Reading a nanobody interface with a bacilliredoxin

The target, a BrxA/BrxB family bacilliredoxin from Bacilli: MVYDSPIFLEIIQPMRKELTEIGFQELRSSDDVESAFAEKGITLCVVNSICGCAAGIARPAVAQAIAEGPKPDHMVTVFAGQDVEATQKARTYFKGYAPSSPSIAVLKDGNFVTLIERQQIEGHTTDDVKQKVQHALSQVQ

The starting binder, a nanobody: QVQLVESGGALVQPGGSLRLSCAASGFTIKNKIVRWYRQAPGKEREWVAGMLPGGKYISYEDSVKGRFTISRDDARNTVYLQMNSLKPEDTAVYYCNVFGRNDYWGQGTQVTVSS

Modelled complex:
């Protein structure tokens, strides 16, 4: 489901801004994803979403984790349901996981490491998810 | 020229207070994450405090909670660290960090807590 009306794009923009303000790069195409996921170092990728648990849990948890550290070398995001090509391409890297959004991936030196899936986000506290992000980042240091 | 400059480091007695400042030039700190780190001699640099844009979230390392306060003045383009009830183990070089798409570090300011 792609929502591209001018009014809907204005509704989406704050959800994008919540991540871009703190340094996330939006990936809008398959080529964007290929380039980003090939970078050396630790990459944190948020699969953003319009859903309530993205707004109430995933985006806040990621922001809080990064304010404390450890910091990844690269912070990128794809928006599920909005940037469909980029999201589908990113998901080809998440081997062993069904598509879910929101979700939070960690890659190291171009290799997929782990995915924090929607079901690990929805129904959990922001602090719980923050700690899962911090743990995943610390394991690849 | 892009620059972060820390100031306010000094020699103080245990129980004393200091206020560190970190002035940014060449870029604005508004909408960026601000953090303080410290590095004691022979130790790795450790995170001390962090703050999201707009002050929406503030967090501290456990050993400084209740004693240290991070703050920001976006109009003056400056980050602060108020340090109260200082202990000898707080002795370190303190570093200001501001980041978003770019990652900016200051040169550090020395804090020494000794009787």
């Amino acid at each position: 489901m792609v929502y591209d009306s001018p009014i809907f794009l204005e509704i989406i923009q704050p959800m994008r801004k919540e991540l871009t303000e703190i340094g996330f790069q939006e990936l809008r195409s398959s080529d964007d994803v290929e380039s980003a996921f090939a970078e050396k170092g630790i990459t944190l990728c948020v699969v953003n979403s319009i859903c309530g648990c993205a707004a109430g849990i995933a985006r806040p948890a990621v922001a809080q984790a990064i304010a404390e550290g450890p910091k990844p070398d690269h912070m990128v995001t794809v928006f599920a349901g909005q940037d469909v090509e980029a999201t589908q391409k990113a998901r080809t890297y998440f081997k062993g996981y069904a598509p879910s959004s929101p979700s939070i991936a960690v890659l190291k030196d171009g290799n997929f490491v782990t995915l924090i899936e929607r079901q690990q986000i929805e129904g959990h506290t922001t602090d719980d998810v923050k700690q899962k992000v911090q743990h995943a980042l610390s394991q690849v240091q | 020229q892009v620059q972060l400059v820390e100031s306010g480091g000094a020699l103080v007695q245990p129980g004393g207070s200091l206020r560190l400042s970190c002035a940014a030039s060449g870029f604005t700190i508004k909408n960026k994450i601000v953090r303080w780190y410290r590095q004691a001699p022979g130790k790795e640099r450790e995170w001390v405090a962090g703050m999201l844009p707009g002050g929406k979230y503030i967090s501290y390392e456990d050993s400084v909670k209740g004693r240290f306060t991070i703050s920001r003045d976006d109009a003056r383009n400056t980050v602060y660290l108020q340090m109260n009830s200082l202990k000898p183990e707080d002795t370190a070089v303190y570093y200001c960090n501001v980041f978003g798409r770019n990652d900016y570090w200051g040169q550090g300011t020395q804090v020494t807590v000794s009787s």

The site is mostly helical, taking in target residues Thr20 to Ile22, Ala63 to Glu68 and Lys130, along with loops carrying Gly23, Gln25, Gly69 and Lys71. Numbering runs sequentially along each chain and follows no antibody scheme. All structures here are predicted, and each outcome is inferred from the computed interface, without any measurement.

At the start, the binder's Ile33 in CDR1 and Leu52 and Pro53 in CDR2 cover a nonpolar patch formed by target Ile22, Ala63, Ile66 and Ala67. Binder Arg35 and framework Trp47 hydrogen-bond to the target backbone, while Tyr57 and Ser59 in CDR2 bond to target Glu68. Phe99 in CDR3 rests against target Ile66, Lys71 and Met75.

What does L52I+Y57P do in CDR2? Predicted affinity is lower than for the starting design. Binder Leu52 originally lies against target Ala63 and Ala67, and Tyr57 meets target Gln64 while hydrogen-bonding to Glu68 and Lys130. The variant cannot be placed reliably. Proline cannot make those bonds, but either substitution could be responsible.

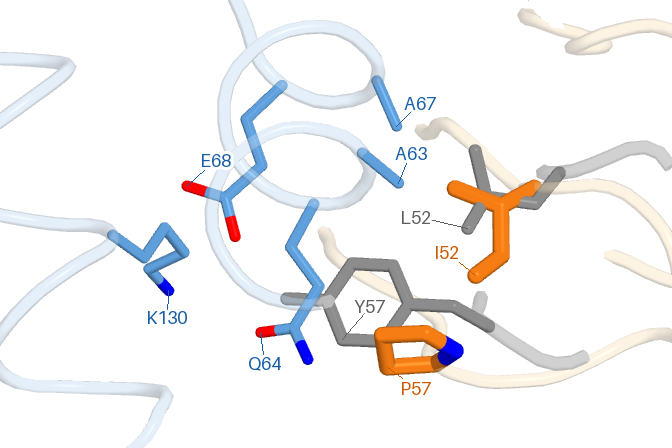
Y57P and L52I near target Ala63, Gln64, Ala67, Glu68 and Lys130, with old side chains gray, new ones orange and target residues blue. The close-ups each come from a single predicted structure, whose polar contacts are dashed; the text follows the consensus of the predictions, so the two can differ.

How does Y57H+D103E compare with the start? It is expected to be a weaker binder, and its position on the target is uncertain. Histidine is shorter than tyrosine and may not reach target Glu68 and Lys130. Binder Asp103 only grazes target Lys71 beforehand, which makes position 57 the likelier cause.

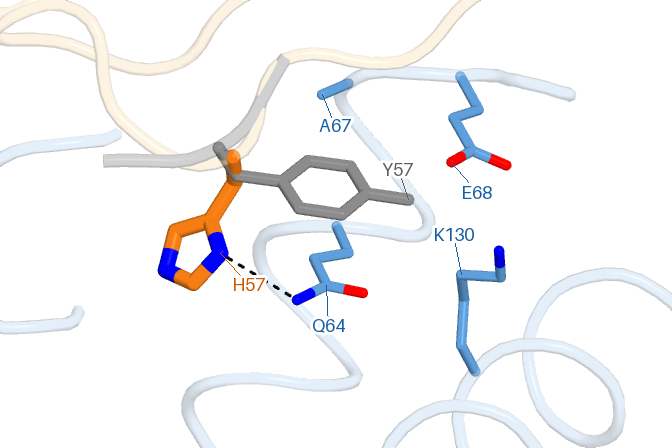
Y57H beside target Gln64, Ala67, Glu68 and Lys130.

What about trimming two CDR1 side chains with N31G+V34A? Predicted binding is improved, and this variant becomes the running best. Binder Asn31 brushes target Glu21, and glycine brushes both Glu21 and Ile22. Position 34 has no consistent contact before or after, so the contacts do not explain the gain.

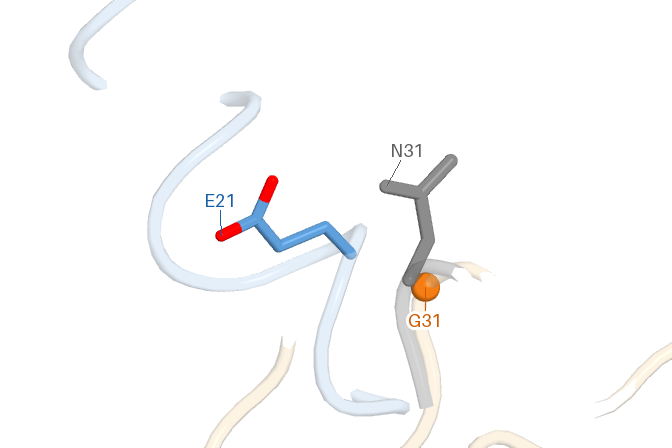
N31G next to target Glu21.

On this new background, how does Y57H+R101T fare? It brings a large predicted loss. In the running best, binder Tyr57 lies against target Gln64 and Glu68 and bonds to the latter, while Arg101 in CDR3 lightly touches target Gly23 and Gln25. No dependable arrangement emerges for the variant. Histidine's shorter reach is again a suspect, though threonine may contribute.

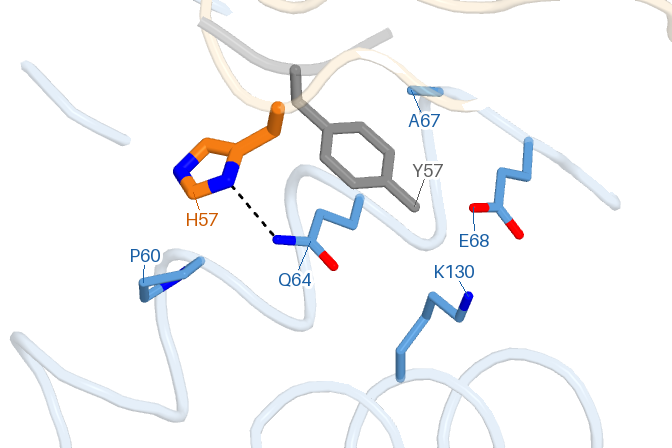
Y57H among target Pro60, Gln64, Ala67, Glu68 and Lys130.

Does exchanging one positive side chain for another, R35K, matter? Predicted binding is essentially unchanged, so the running best keeps arginine. Either CDR1 residue hydrogen-bonds to the backbone of target Ile66 and sits against Ala67, consistent with both being good donors to a carbonyl oxygen.

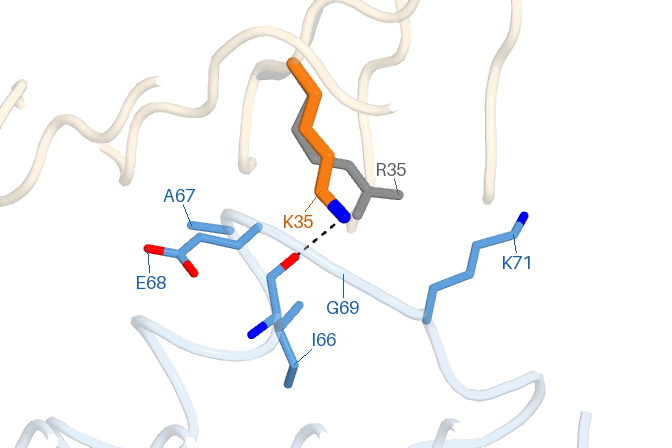
R35K with target Ile66, Ala67, Glu68, Gly69 and Lys71.

What follows from G100N+D103E in CDR3? Predicted affinity is higher, and both substitutions are kept. Binder Glu103 settles against target Lys71, which aspartate scarcely reached, and its extra length may bring the opposite charges closer. Binder Asn100 retains glycine's faint contacts with target Ile22 and Gly23 and adds one with Met75. Meanwhile, binder Ile33 loses contact with target Ile22. Neither substitution can be credited alone.

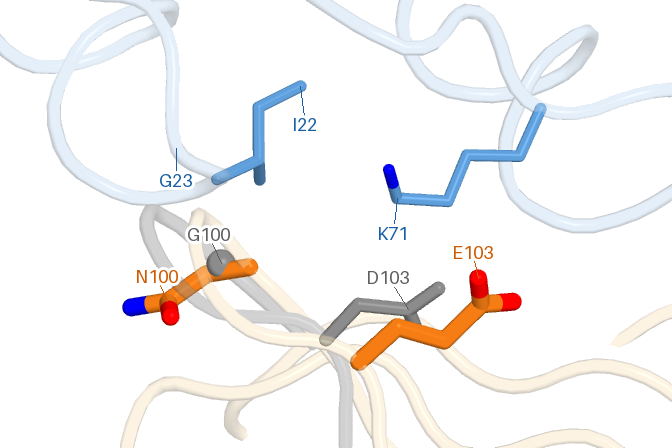
G100N and D103E with target Ile22, Gly23 and Lys71.

What happens when Y57R alone puts a positive charge in CDR2? Predicted binding is sharply reduced. Binder Tyr57 lies across target Gln64 and Ala67 and bonds to Glu68, whereas the arginine variant has no well-defined placement. Arginine might seem a natural partner for glutamate, but target Lys130 is also nearby, and a flexible charged chain probably replaces the ring poorly.

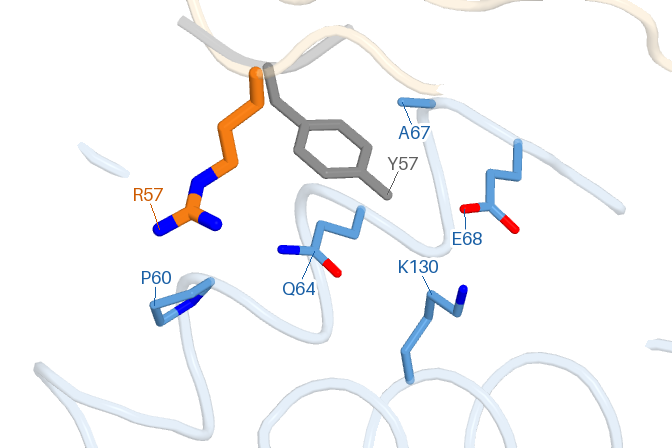
Y57R near target Pro60, Gln64, Ala67, Glu68 and Lys130.

How does R35K behave now that CDR3 has changed? This time it gives a predicted gain and joins the running best. Both arginine and lysine bond to the backbone of target Ile66 and Gly69 and touch Ala67, so the contacts offer no explanation. The same substitution can fare differently as the surrounding sequence changes.

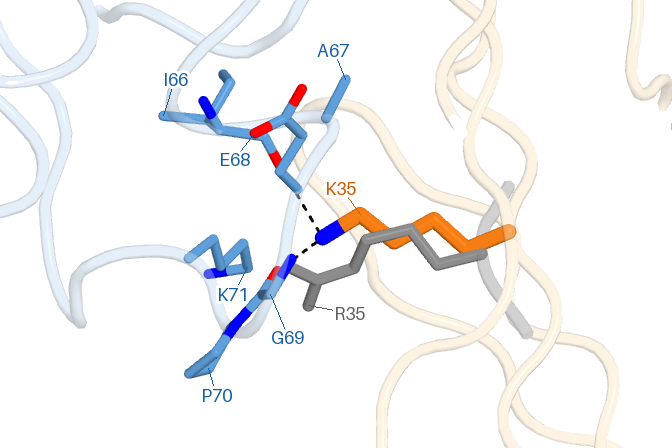
R35K alongside the target stretch from Ile66 to Lys71.

Where does N100M+R101N lead? The variant is expected to be a much weaker binder. In the running best, binder Asn100 now rests on target Ile22, and binder Arg101 on target Gly23 and Gln25. With both replaced, the modelled complex is unreliable. Losing an amide and a long hydrogen-bond donor may spoil the fit against this target loop.

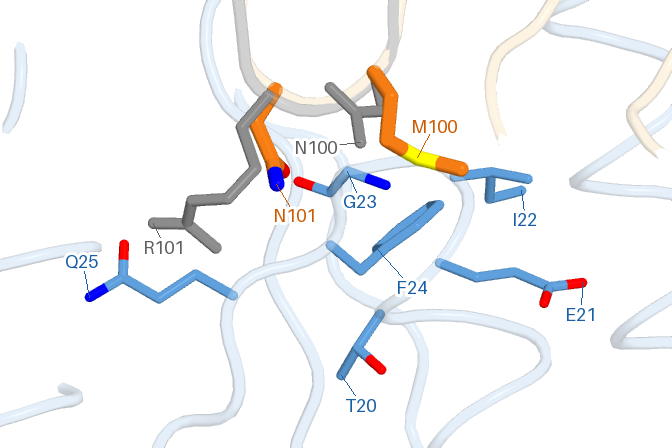
N100M and R101N, laid onto the earlier design's pose, with target Thr20 to Gln25.

And what does Y57R do with binder Lys35 in place? Predicted affinity is again far lower, with no trustworthy placement. The tyrosine it removes touches target Gln64 and Ala67 and bonds to both Glu68 and Lys130. A hydroxyl can donate and accept hydrogen bonds, which plausibly suits this oppositely charged pair, whereas arginine's side chain only donates.

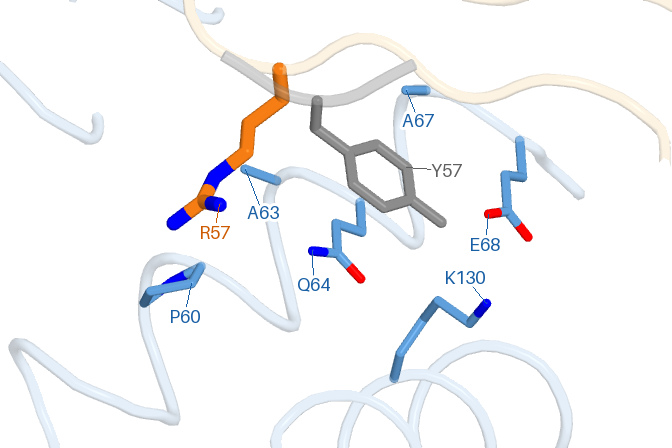
Y57R with target Ala63, Gln64, Ala67, Glu68 and Lys130.

What is the effect of Y57F+R101D? The predicted loss is large, and the variant's contacts are uncertain. Phenylalanine keeps the ring but lacks the hydroxyl that bonds to target Glu68 and Lys130. Aspartate shortens the side chain lying against target Gly23 and Gln25 and reverses its charge. Either could account for the loss, so the hydroxyl's importance remains an inference.

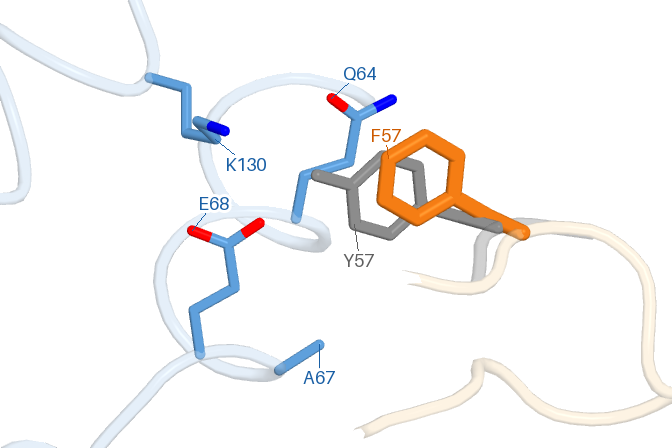
Y57F, overlaid on the earlier design's pose, with target Gln64, Ala67, Glu68 and Lys130.

How does K35N affect the design? Predicted binding is greatly reduced. Binder Lys35 reaches the backbone of target Ile66 and Gly69 and leans on Ala67, while the variant finds no clear binding position. Asparagine can also donate hydrogen bonds, so the position probably needs the length or positive charge that lysine and arginine share.

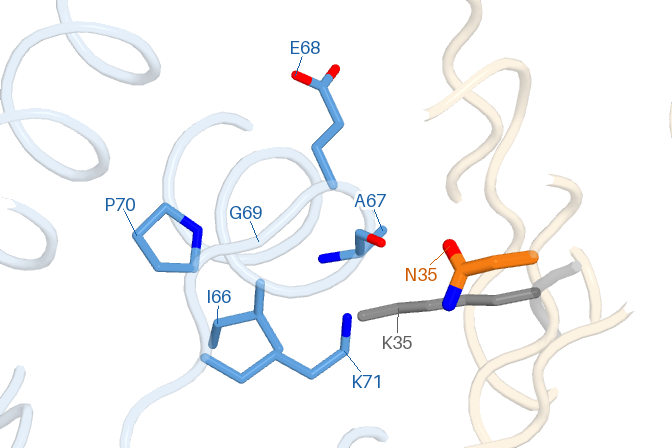
K35N beside target residues Ile66 to Lys71.

What comes of P53L in CDR2? A far weaker binder is expected. Binder Pro53 sits against target Ile22, and with leucine the complex cannot be modelled with confidence. Both are nonpolar, which suggests that proline's compact shape or its restraint on the loop is what counts.

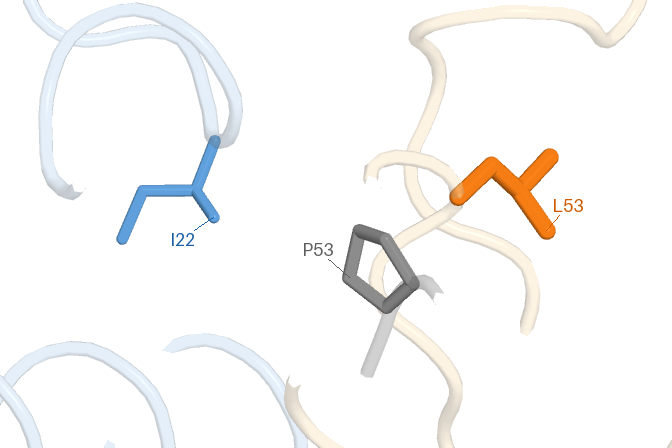
P53L next to target Ile22.

What if F99I replaces a CDR3 ring with a branched side chain? Predicted affinity is higher, and the substitution is carried forward. Both residues rest against target Lys71. Elsewhere, binder Tyr57 gains close contact with target Glu68, while binder Lys56 loses a salt bridge to target Glu21. The smaller residue may let the interface settle differently.

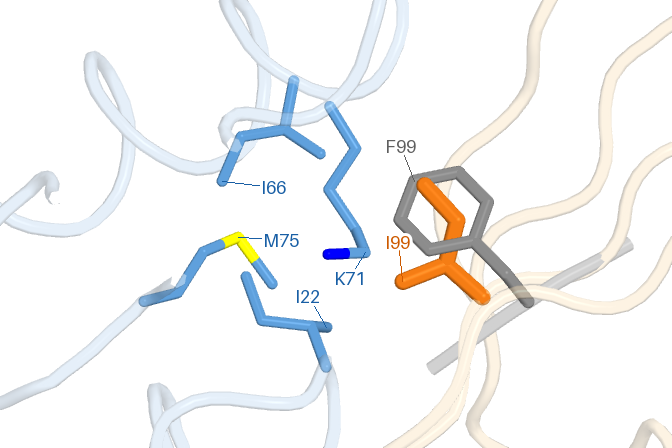
F99I among target Ile22, Ile66, Lys71 and Met75.

How does I33T+E103K turn out? It produces a large predicted loss and leaves the binding geometry unresolved. Binder Ile33 covers target Ile22, Ile66 and Ala67 in the running best, and threonine offers less nonpolar surface. Binder Glu103 lies against target Lys71, which a lysine could repel. Both explanations are plausible, and this variant cannot separate them.

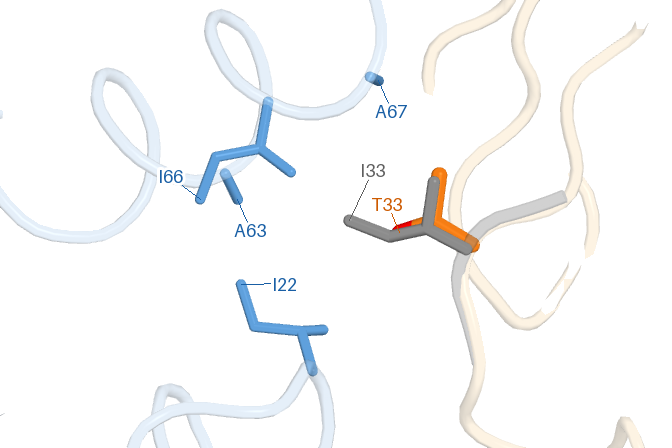
I33T, set onto the earlier design's pose, with target Ile22, Ala63, Ile66 and Ala67.

What does L52M+S59K bring to CDR2? Predicted affinity is much lower, and no convincing complex forms in the model. Binder Leu52 fits against target Ala63 and Ala67, while binder Ser59 touches and bonds to target Glu68. Lysine complements that charge but may be too long for the space, and methionine may fit the alanines less well.

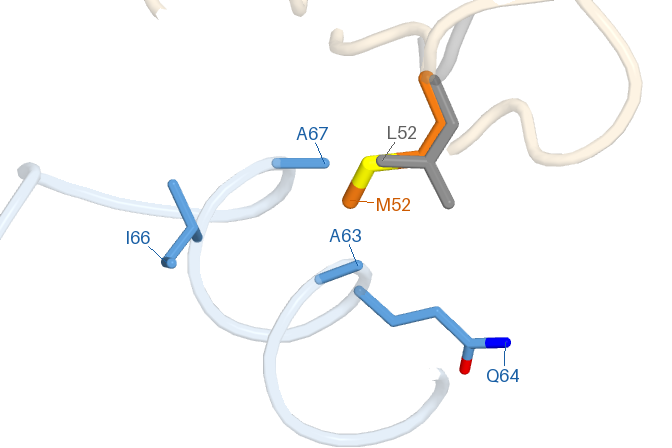
L52M, placed on the earlier design's pose, with target Ala63, Gln64, Ile66 and Ala67.

What results from K32Y+N102R, in CDR1 and CDR3? Predicted binding is improved, making this the running best. Binder Lys32 only skims target Glu21, and Tyr32 makes no lasting contact, nor does either residue at 102. However, binder Asn100 gains hydrogen bonds to the backbone of target Glu21 and Gly23 and contact with Ile22, which binder Ile33 releases. The benefit may therefore be indirect, through loop shape.

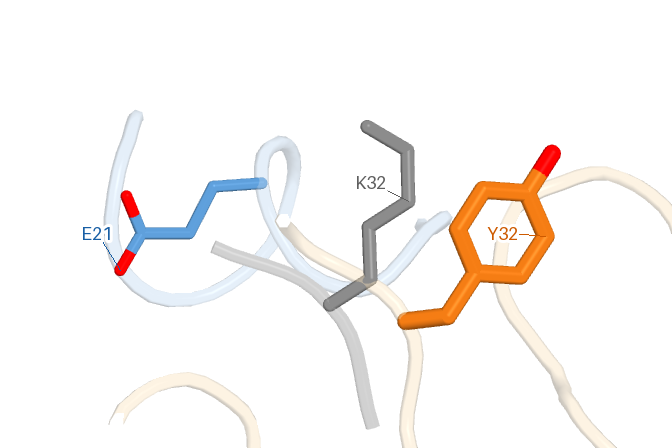
K32Y near target Glu21.

That variant is the best overall: QVQLVESGGALVQPGGSLRLSCAASGFTIKGYIAKWYRQAPGKEREWVAGMLPGGKYISYEDSVKGRFTISRDDARNTVYLQMNSLKPEDTAVYYCNVINRREYWGQGTQVTVSS

It carries N31G+K32Y+V34A+R35K+F99I+G100N+N102R+D103E. Its interface is confidently modelled, and it is expected to be a much stronger binder than the starting design.

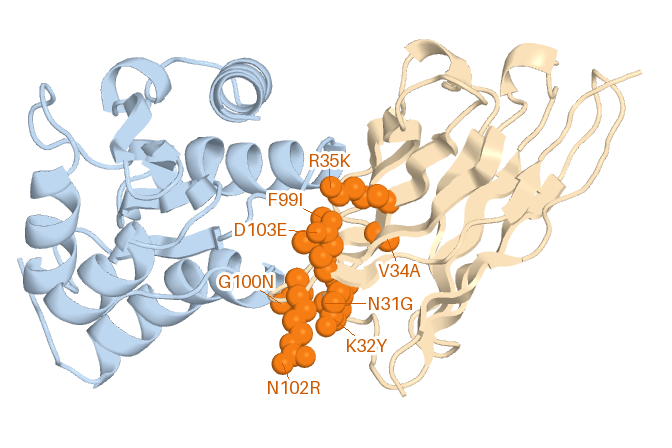
The whole final complex, with the target pale blue, the binder pale orange and side chains that differ from the start as orange spheres.

Against this target, the predictions favor nonpolar binder residues Ile33, Leu52 and Pro53 over the patch of target Ile22, Ala63, Ile66 and Ala67. They favor hydroxyl-bearing Tyr57 and Ser59 facing target Glu68, with the tyrosine also reaching Lys130. Binder position 35 is best served by a long, positive donor, lysine in the final context, which joins framework Tyr37 and Trp47 in bonding to the target backbone at Ile66, Ala67 and Gly69. In CDR3, the preferred arrangement puts Ile99 and Glu103 against target Lys71, with Asn100 and Arg101 bonding to the backbone around target Gly23.

The predictions most clearly disfavor arginine at binder position 57, asparagine at 35 and leucine at 53, each tested alone. Other replacements of Tyr57, and changes to Ile33, Leu52, Ser59 or Arg101, appear only in paired substitutions with predicted losses, as do N100M and E103K, so the case for avoiding each is less direct.